Substitutions in a minibinder against a Halorubraceae DUF7344 domain-containing protein

The binder covered a surface of the DUF7344 domain-containing protein formed by an N-terminal helix and a C-terminal helix with its trailing loop. Nonpolar side chains lay across this surface, bordered by acidic and basic ones. All structures and binding outcomes described here were computed, and none was measured.

Target sequence: MTSQGLDACLELVADRRRRRIVRELRQTKDGEITVEALVDRLHDSEWAREDDSHLERDRIALHLHHNHLPKMADFDVVEYDADSGTVRYRPHERLEAILDSLPEESIPPSP

Starting binder sequence (87 residues): SRRLRLFMLRGKVVASAYFGVNAGDDFDLVAFMRQGPDMRKFRRGMRELRRFNARFNREPGLEPELQEILTEENVDRFLAELEAAAQ

Structure prediction before any mutation:
């Protein structure tokens, strides 16, 4: 699937967990991070909460490896190497503009 | 249609970002709306998302309904079309 502009951006940002992943990637120094480090950041945040439970790191890794990162790579938002376990963010102007317009968590999510 | 798909995607973003709903791949906008969410809040979210489109520059050749300014009347019409399509 190729990047479709608005449709693709809306599909990616509709998922609250994917919005947080993008925000974490934007904060990395070179836009590159290991999946392991990303899992740690998400585990320590509201990303891992579902109602009254908290996702374990291995479950977060499954969500990243099997859902979020492949989908984001399909839309050319990240370069995802499952073998090396690395993720490189590819800045996407329209996606970031939509994210910045939403009434949502920042880091920190609330003042 | 693409118009309806874009409305559904925008509604999903609003449900997720303004209402905190976990809008994954199985999210059903019609089911969400049947639960009776705060419609003032939903319409506000749709308006804010629309303002982003206007701010980001109008795309030449975009179909009129994709450039349409969402109003309360248009939101109700799109929801009715979504319900019909879900039959």
């Amino acid at each position: 699937m190729t990047s479709q502009g608005l449709d693709a951006c809306l599909e990616l940002v509709a998922d609250r967990r994917r919005r947080r992943i993008v925000r974490e990637l934007r904060q990395t120094k070179d836009g590159e991070i290991t999946v392991e480090a990303l899992v740690d950041r998400l585990h320590d945040s509201e990303w891992a909460r579902e109602d009254d439970s908290h996702l374990e790191r291995d479950r977060i890794a499954l969500h990243l490896h099997h859902n979020h990162l492949p989908k984001m790579a399909d839309f050319d938002v990240v370069e995802y190497d499952a073998d090396s376990g690395t993720v490189r963010y590819r800045p996407h102007e329209r996606l970031e503009a939509i994210l910045d317009s939403l009434p949502e968590e920042s880091i920190p999510p609330s003042p | 249609s693409r118009r309806l798909r874009l409305f559904m995607l925008r509604g999903k973003v609003v449900a997720s970002a303004y209402f905190g709903v976990n809008a994954g791949d199985d999210f059903d906008l019609v089911a969400f709306m049947r639960q009776g969410p705060d419609m003032r809040k939903f319409r506000r979210g749709m308006r804010e998302l629309r303002r982003f489109n206007a701010r980001f520059n109008r795309e030449p050749g975009l179909e009129p309904e994709l450039q349409e300014i969402l109003t309360e009347e248009n939101v109700d019409r799109f929801l009715a079309e979504l319900e019909a399509a879900a039959q």

The binder's first helix ran along target residues Leu6 to Ala14 and reached Arg19, Leu102 and Pro103, while its third helix lay against target Arg94, Ala97, Ile98 and Ser101. Each round altered the binder alone and was compared with the baseline, the best design up to that point.

Round 1. Phenylalanine was put in place of Leu9, tyrosine in place of Leu49 and asparagine in place of Glu59. Leu9 had rested against target Asp7, Leu10 and Glu11, Leu49 had grazed target Leu10, Ile98 and Leu102, and Glu59 had formed a salt bridge with target Arg94. The variant scored far below the baseline, with no reliable binding pose. Crowding by the two rings or loss of the salt bridge could have been responsible.

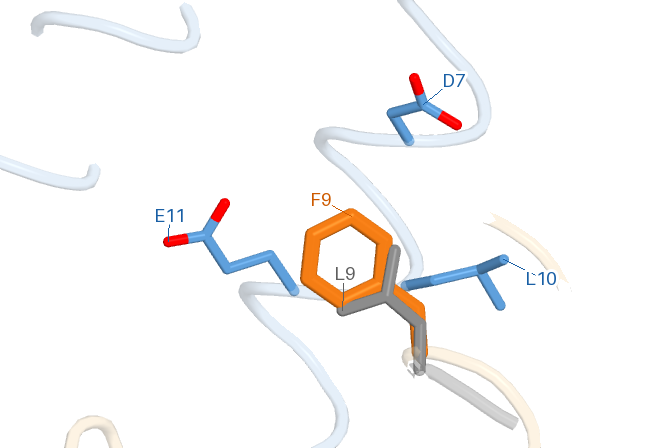
Phenylalanine in place of Leu9 near target Asp7, Leu10 and Glu11, with the old side chain gray, the new one orange and target residues blue. Each close-up shows one of several predicted models, with close polar atoms joined by dashes; only those that persist from model to model count as bonds in the text.

Round 2. Tryptophan was tried in place of Ser16, a first-helix residue that hydrogen-bonded to target Arg19 and to the backbone of target Ala14. This substitution was predicted to impair binding severely. The complex could not be modelled with confidence, suggesting that the bulky indole did not fit where the small hydroxyl had sat.

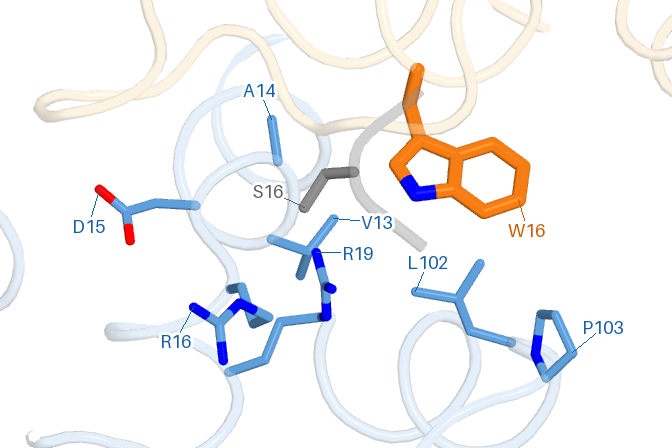
Tryptophan in place of Ser16, overlaid on the earlier pose, near target Ala14, Asp15, Arg16 and Arg19.

Round 3. The binder received aspartate in place of Asn22, leucine in place of Asn53 and tyrosine in place of Phe56. Asn22, in a loop, had no persistent contact; on the third helix, Asn53 had brushed target Leu6 and Phe56 had lain against target Arg94 and Ala97. The combination scored above the baseline and replaced it. Asp22 formed a salt bridge with target Arg17, Leu53 packed against target Ile98, and Tyr56 kept the ring's earlier partners. Added charge pairing and nonpolar contact may both have helped, although no substitution could be credited individually.

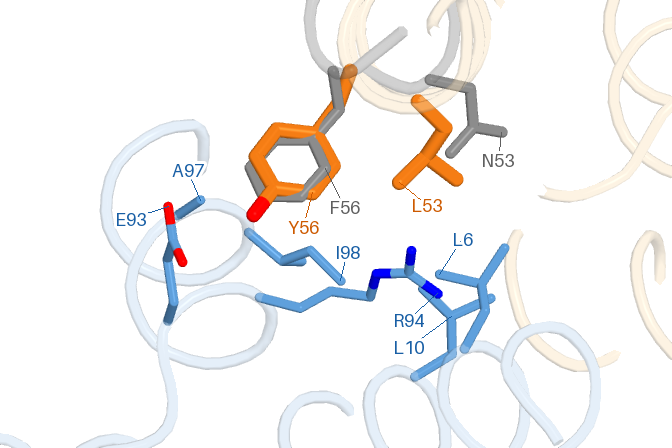
Leucine in place of Asn53 and tyrosine in place of Phe56, near target Leu6, Arg94, Ala97 and Ile98.

Round 4. Glutamine was placed at loop residue Glu63, which had hydrogen-bonded to the side chain and backbone of target Ser3. Predicted binding was essentially unchanged, and the baseline stood. Gln63 made no lasting contact, and binder Tyr56 lost touch with target Arg94, so neither interaction appeared essential.

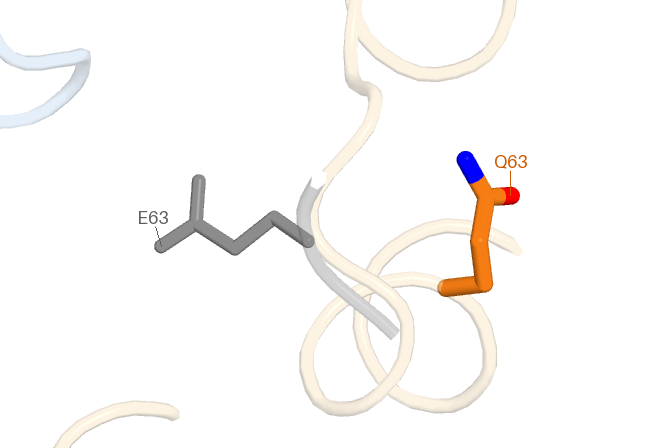
Glutamine in place of Glu63, with the old binder overlaid on the new pose and no target residue close enough to draw.

Round 5. Glutamate in place of Arg2 reversed a charge at the start of the first helix, where the arginine had paired with target Asp7. The variant scored below the baseline. Glu2 found no steady partner, and binder Tyr56 again left target Arg94. Because that second loss had been harmless in round 4, the likelier cause was exchanging a salt bridge for a negative charge near Asp7.

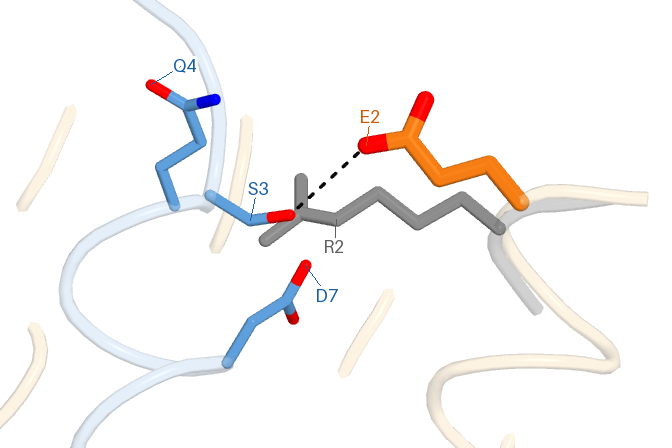
Glutamate in place of Arg2, near target Ser3, Gln4 and Asp7.

Round 6. Aspartate was introduced in place of Tyr56, whose ring lay against target Arg94 and Ala97. The result was about level with the baseline, which was retained. Asp56 only grazed those two residues, implying that close aromatic packing was dispensable here.

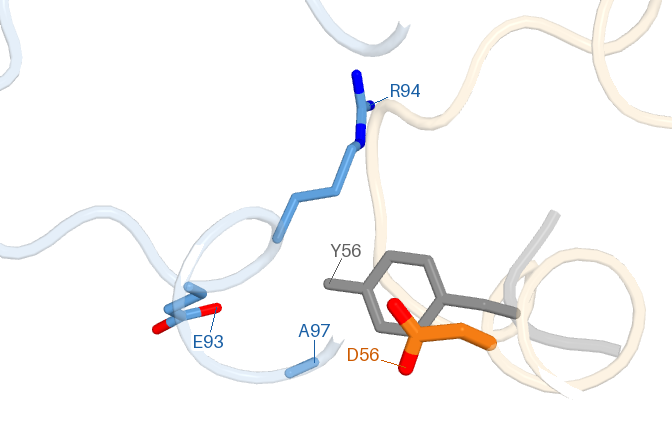
Aspartate in place of Tyr56, near target Glu93, Arg94 and Ala97.

Round 7. This round combined valine in place of Tyr18, tyrosine in place of Asp22 and isoleucine in place of Leu66. Tyr18 had packed against target Pro103, Asp22 had paired with target Arg17, and Leu66, on the fourth helix, had contacted target Leu6. Binding was predicted to be greatly impaired, and no dependable pose emerged. Losing the ring against proline or the charge pair may have mattered, but the three effects could not be separated.

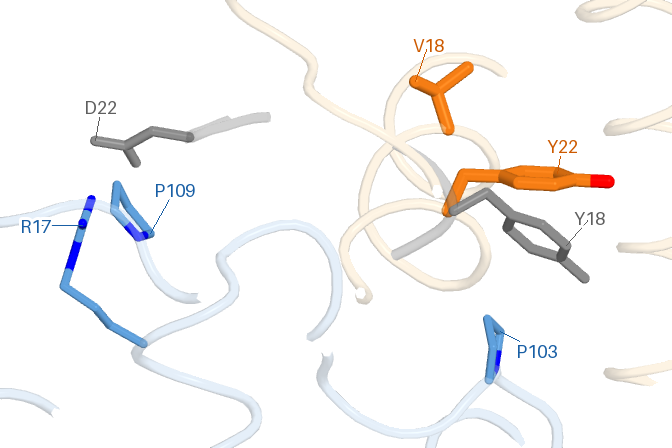
Tyrosine in place of Asp22 and valine in place of Tyr18, overlaid on the earlier pose, near target Arg17, Pro103 and Pro109.

Round 8. Isoleucine was tested in place of Glu63, the hydrogen-bonding partner of target Ser3. The variant scored on a par with the baseline and was not kept. Like glutamine, isoleucine made no stable target contact, again suggesting that these hydrogen bonds contributed little.

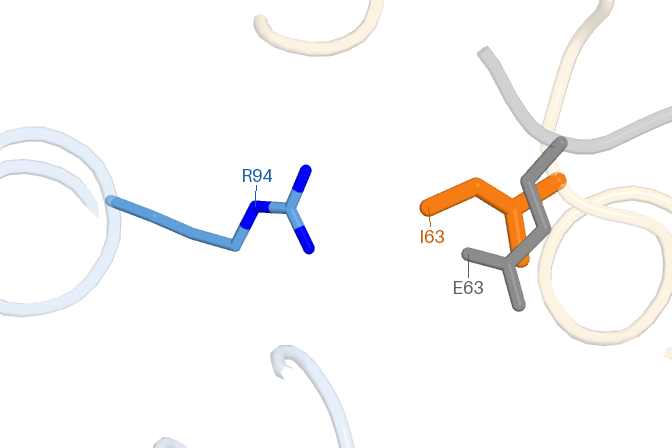
Isoleucine in place of Glu63, with the old binder overlaid on the new pose and target Arg94 drawn.

Round 9. Glutamate in place of Ser16 put an acid where the hydroxyl had bonded to target Ala14 and Arg19. It scored far below the baseline. Glu16 nevertheless formed a salt bridge with Arg19, packed against target Asp15 and Arg16, and hydrogen-bonded to the Arg16 backbone. Other contacts shifted: binder Val13 lost target Leu10, and binder Asp25 approached the similarly charged target Asp15, although binder Lys12 and Asp22 gained polar partners. The longer side chain probably displaced the helix at a cost the new bonds could not repay.

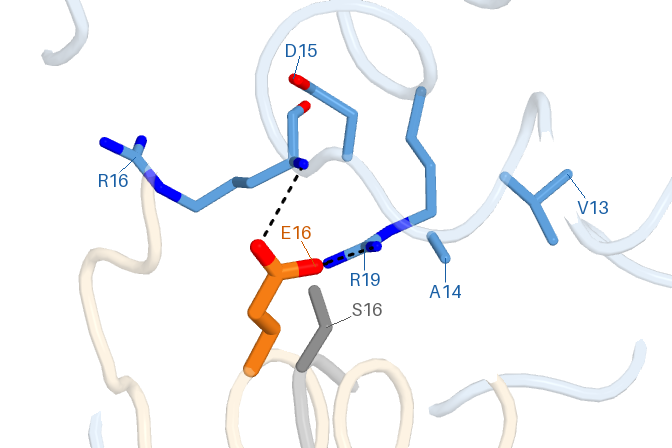
Glutamate in place of Ser16, near target Ala14, Asp15, Arg16 and Arg19.

Round 10. Alanine went in place of both Leu6 and Leu53, and isoleucine in place of Val13. Binder Leu6 had contacted target Leu6 and Asp7, Leu53 had met target Ile98, and binder Val13 had sat against target Leu10, Ala14 and Leu102. Together these were predicted to impair binding. Ile13 kept those three partners, but Ala6 lost contact and Ala53 merely brushed target Leu6. Binder Arg10 took over from Arg2 and Arg5 in pairing with target Asp7. Reduced nonpolar packing was a plausible cause, though it was not isolated.

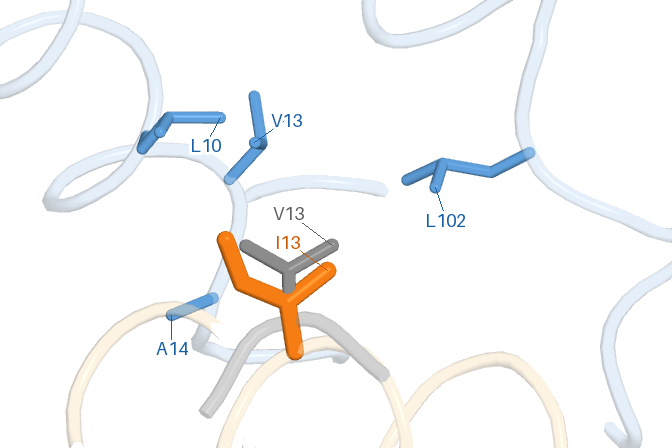
Isoleucine in place of Val13, near target Leu10, Val13, Ala14 and Leu102.

Round 11. The substitutions were methionine in place of Lys12, glutamate in place of Ser16 and serine in place of Leu66. Lys12 had leaned on target Ala14, Ser16 had bonded to target Ala14 and Arg19, and Leu66 had touched target Leu6. The design scored far below the baseline and gave no trustworthy pose. Glu16 had been damaging alone and may have sufficed, leaving the other two effects unknown.

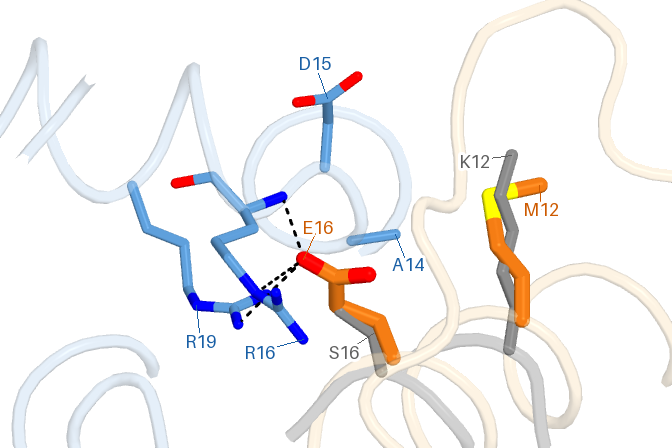
Glutamate in place of Ser16 and methionine in place of Lys12, near target Ala14, Asp15, Arg16 and Arg19.

Round 12. Tyrosine in place of Arg2 and methionine in place of Leu49 accompanied tryptophan in place of Ser16. Arg2 had paired with target Asp7, Leu49 had skimmed target Ser101, and Ser16 had bonded to target Ala14 and Arg19. Predicted binding was severely impaired, and the pose was uncertain. Given round 2, the tryptophan could have accounted for this by itself.

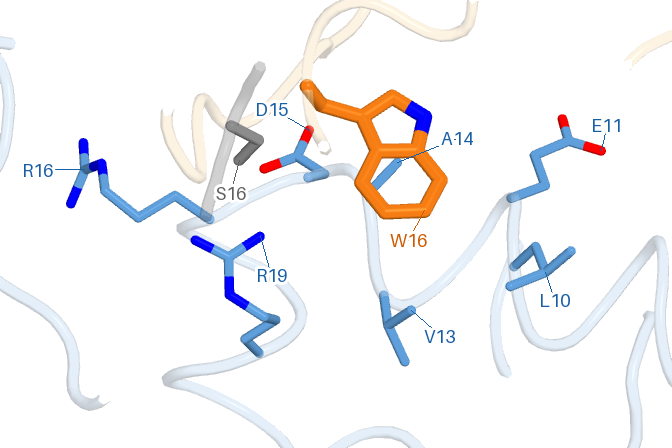
Tryptophan in place of Ser16, overlaid on the earlier pose, near target Val13, Ala14, Arg16 and Arg19.

Round 13. Tryptophan in place of Ser16 was next tried alone on the current baseline, where the serine still bonded to target Ala14 and Arg19. It scored far below the baseline, again without a credible pose. The substitutions from round 3 had apparently made no room for a large side chain here.

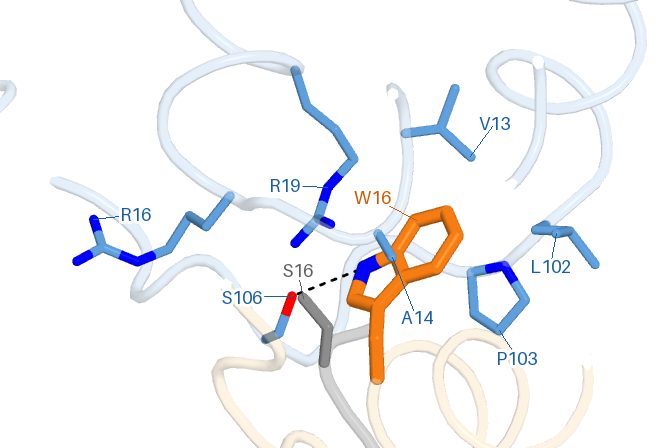
Tryptophan in place of Ser16, near target Ala14, Arg19, Leu102 and Pro103.

Round 14. Lysine was put in place of Arg50, alanine in place of Phe52 and aspartate in place of Glu63. Arg50 had no regular partner, Phe52 had covered target Ala97, Ile98 and Ser101, and Glu63 had bonded to target Ser3. Predicted binding hardly moved, and the baseline remained. Ala52 only grazed Ala97 and Ser101, while Lys50 and Asp63 made no steady contacts. The Phe52 ring thus seemed less important than its packing suggested, at least in this combination.

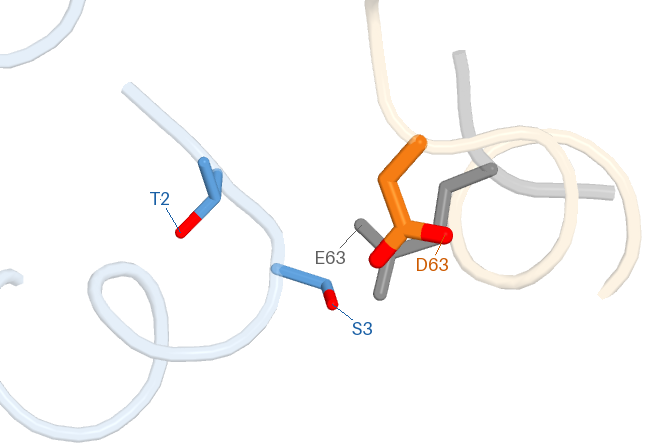
Aspartate in place of Glu63, near target Thr2 and Ser3.

Round 15. Tyrosine was placed at both Arg2 and Asn57, with tryptophan in place of Ala17. Arg2 had paired with target Asp7, Asn57 had brushed target Arg94, and Ala17 had rested on target Leu102. The variant scored far below the baseline. Trp17 contacted target Arg19, Leu102, Pro103 and Glu105, hydrogen-bonding to the Pro103 backbone, and Tyr57 met target Leu6 and Arg94. However, Tyr2 scarcely reached Asp7, binder Val13 lost Leu102, and binder Tyr56 lost Arg94. The added bulk may have disturbed the existing fit, compounding the missing salt bridge.

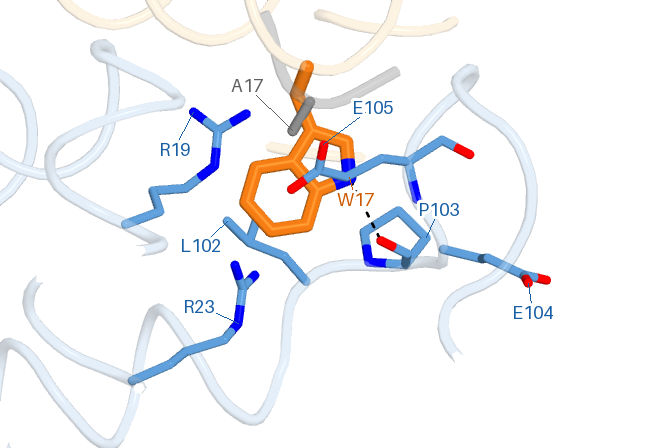
Tryptophan in place of Ala17, near target Arg19, Leu102, Pro103 and Glu105.

Round 16. Proline was introduced in place of Arg3, a residue at the start of the first helix with no sustained target contact. The substitution was predicted to improve binding and was carried into the baseline. Pro3 also lacked steady contact, so the interface offered no explanation. Proline is often well accommodated in a helix's first turn and may have steadied this one.

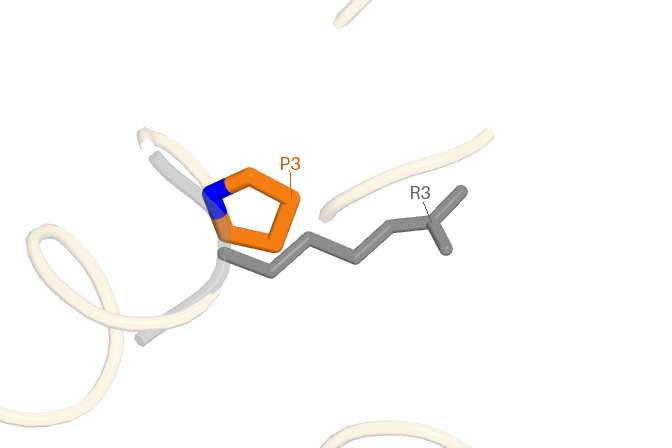
Proline in place of Arg3, with no target residue close enough to draw.

Round 17. Phenylalanine in place of Tyr56 removed the hydroxyl from the ring lying against target Arg94 and Ala97. This scored below the baseline and was discarded. Phe56 kept both partners, so the contacts did not explain the decline. Since aspartate had been tolerated on the previous baseline, a polar group may have suited this site beside Arg94.

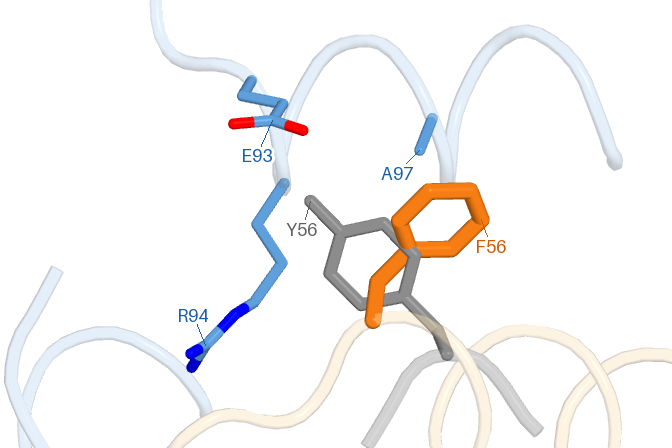
Phenylalanine in place of Tyr56, near target Glu93, Arg94 and Ala97.

The best design was that of round 16, carrying Pro3, Asp22, Leu53 and Tyr56. It scored far above the starting binder, and its interface was predicted with confidence.

Final binder sequence: SRPLRLFMLRGKVVASAYFGVDAGDDFDLVAFMRQGPDMRKFRRGMRELRRFLARYNREPGLEPELQEILTEENVDRFLAELEAAAQ

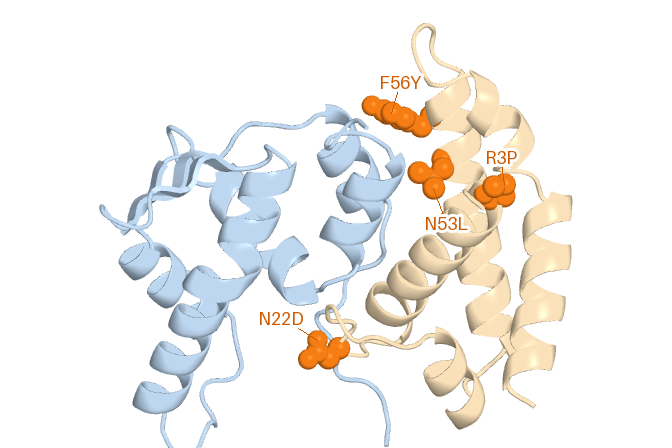
The final complex, with the target pale blue, the binder pale orange and side chains differing from the start shown as orange spheres.

The predictions favored a closely fitting first helix. The clearest preference was for a small hydrogen-bonding serine at binder position 16, facing target Ala14 and Arg19; both tryptophan and glutamate were strongly disfavored. They also favored arginine over glutamate at position 2, which joined binder Arg5 in pairing with target Asp7, and proline at position 3. Binder Leu6, Leu9, Val13, Ala17, Tyr18, Leu53 and Leu66 covered target Leu6, Leu10, Ala14, Ile98, Leu102 and Pro103. Keeping these side chains, and avoiding large rings at 9 and 17, was supported only by combined substitutions.

Tyrosine was preferred to phenylalanine at binder position 56, whereas position 63 accepted varied side chains and position 52 appeared tolerant of alanine. The benefit of Asp22 remained uncertain, since its salt bridge was absent from the final model. Overall, the predictions favored preserving the first helix's fit and its charge pairing with target Asp7 over adding contacts with larger side chains.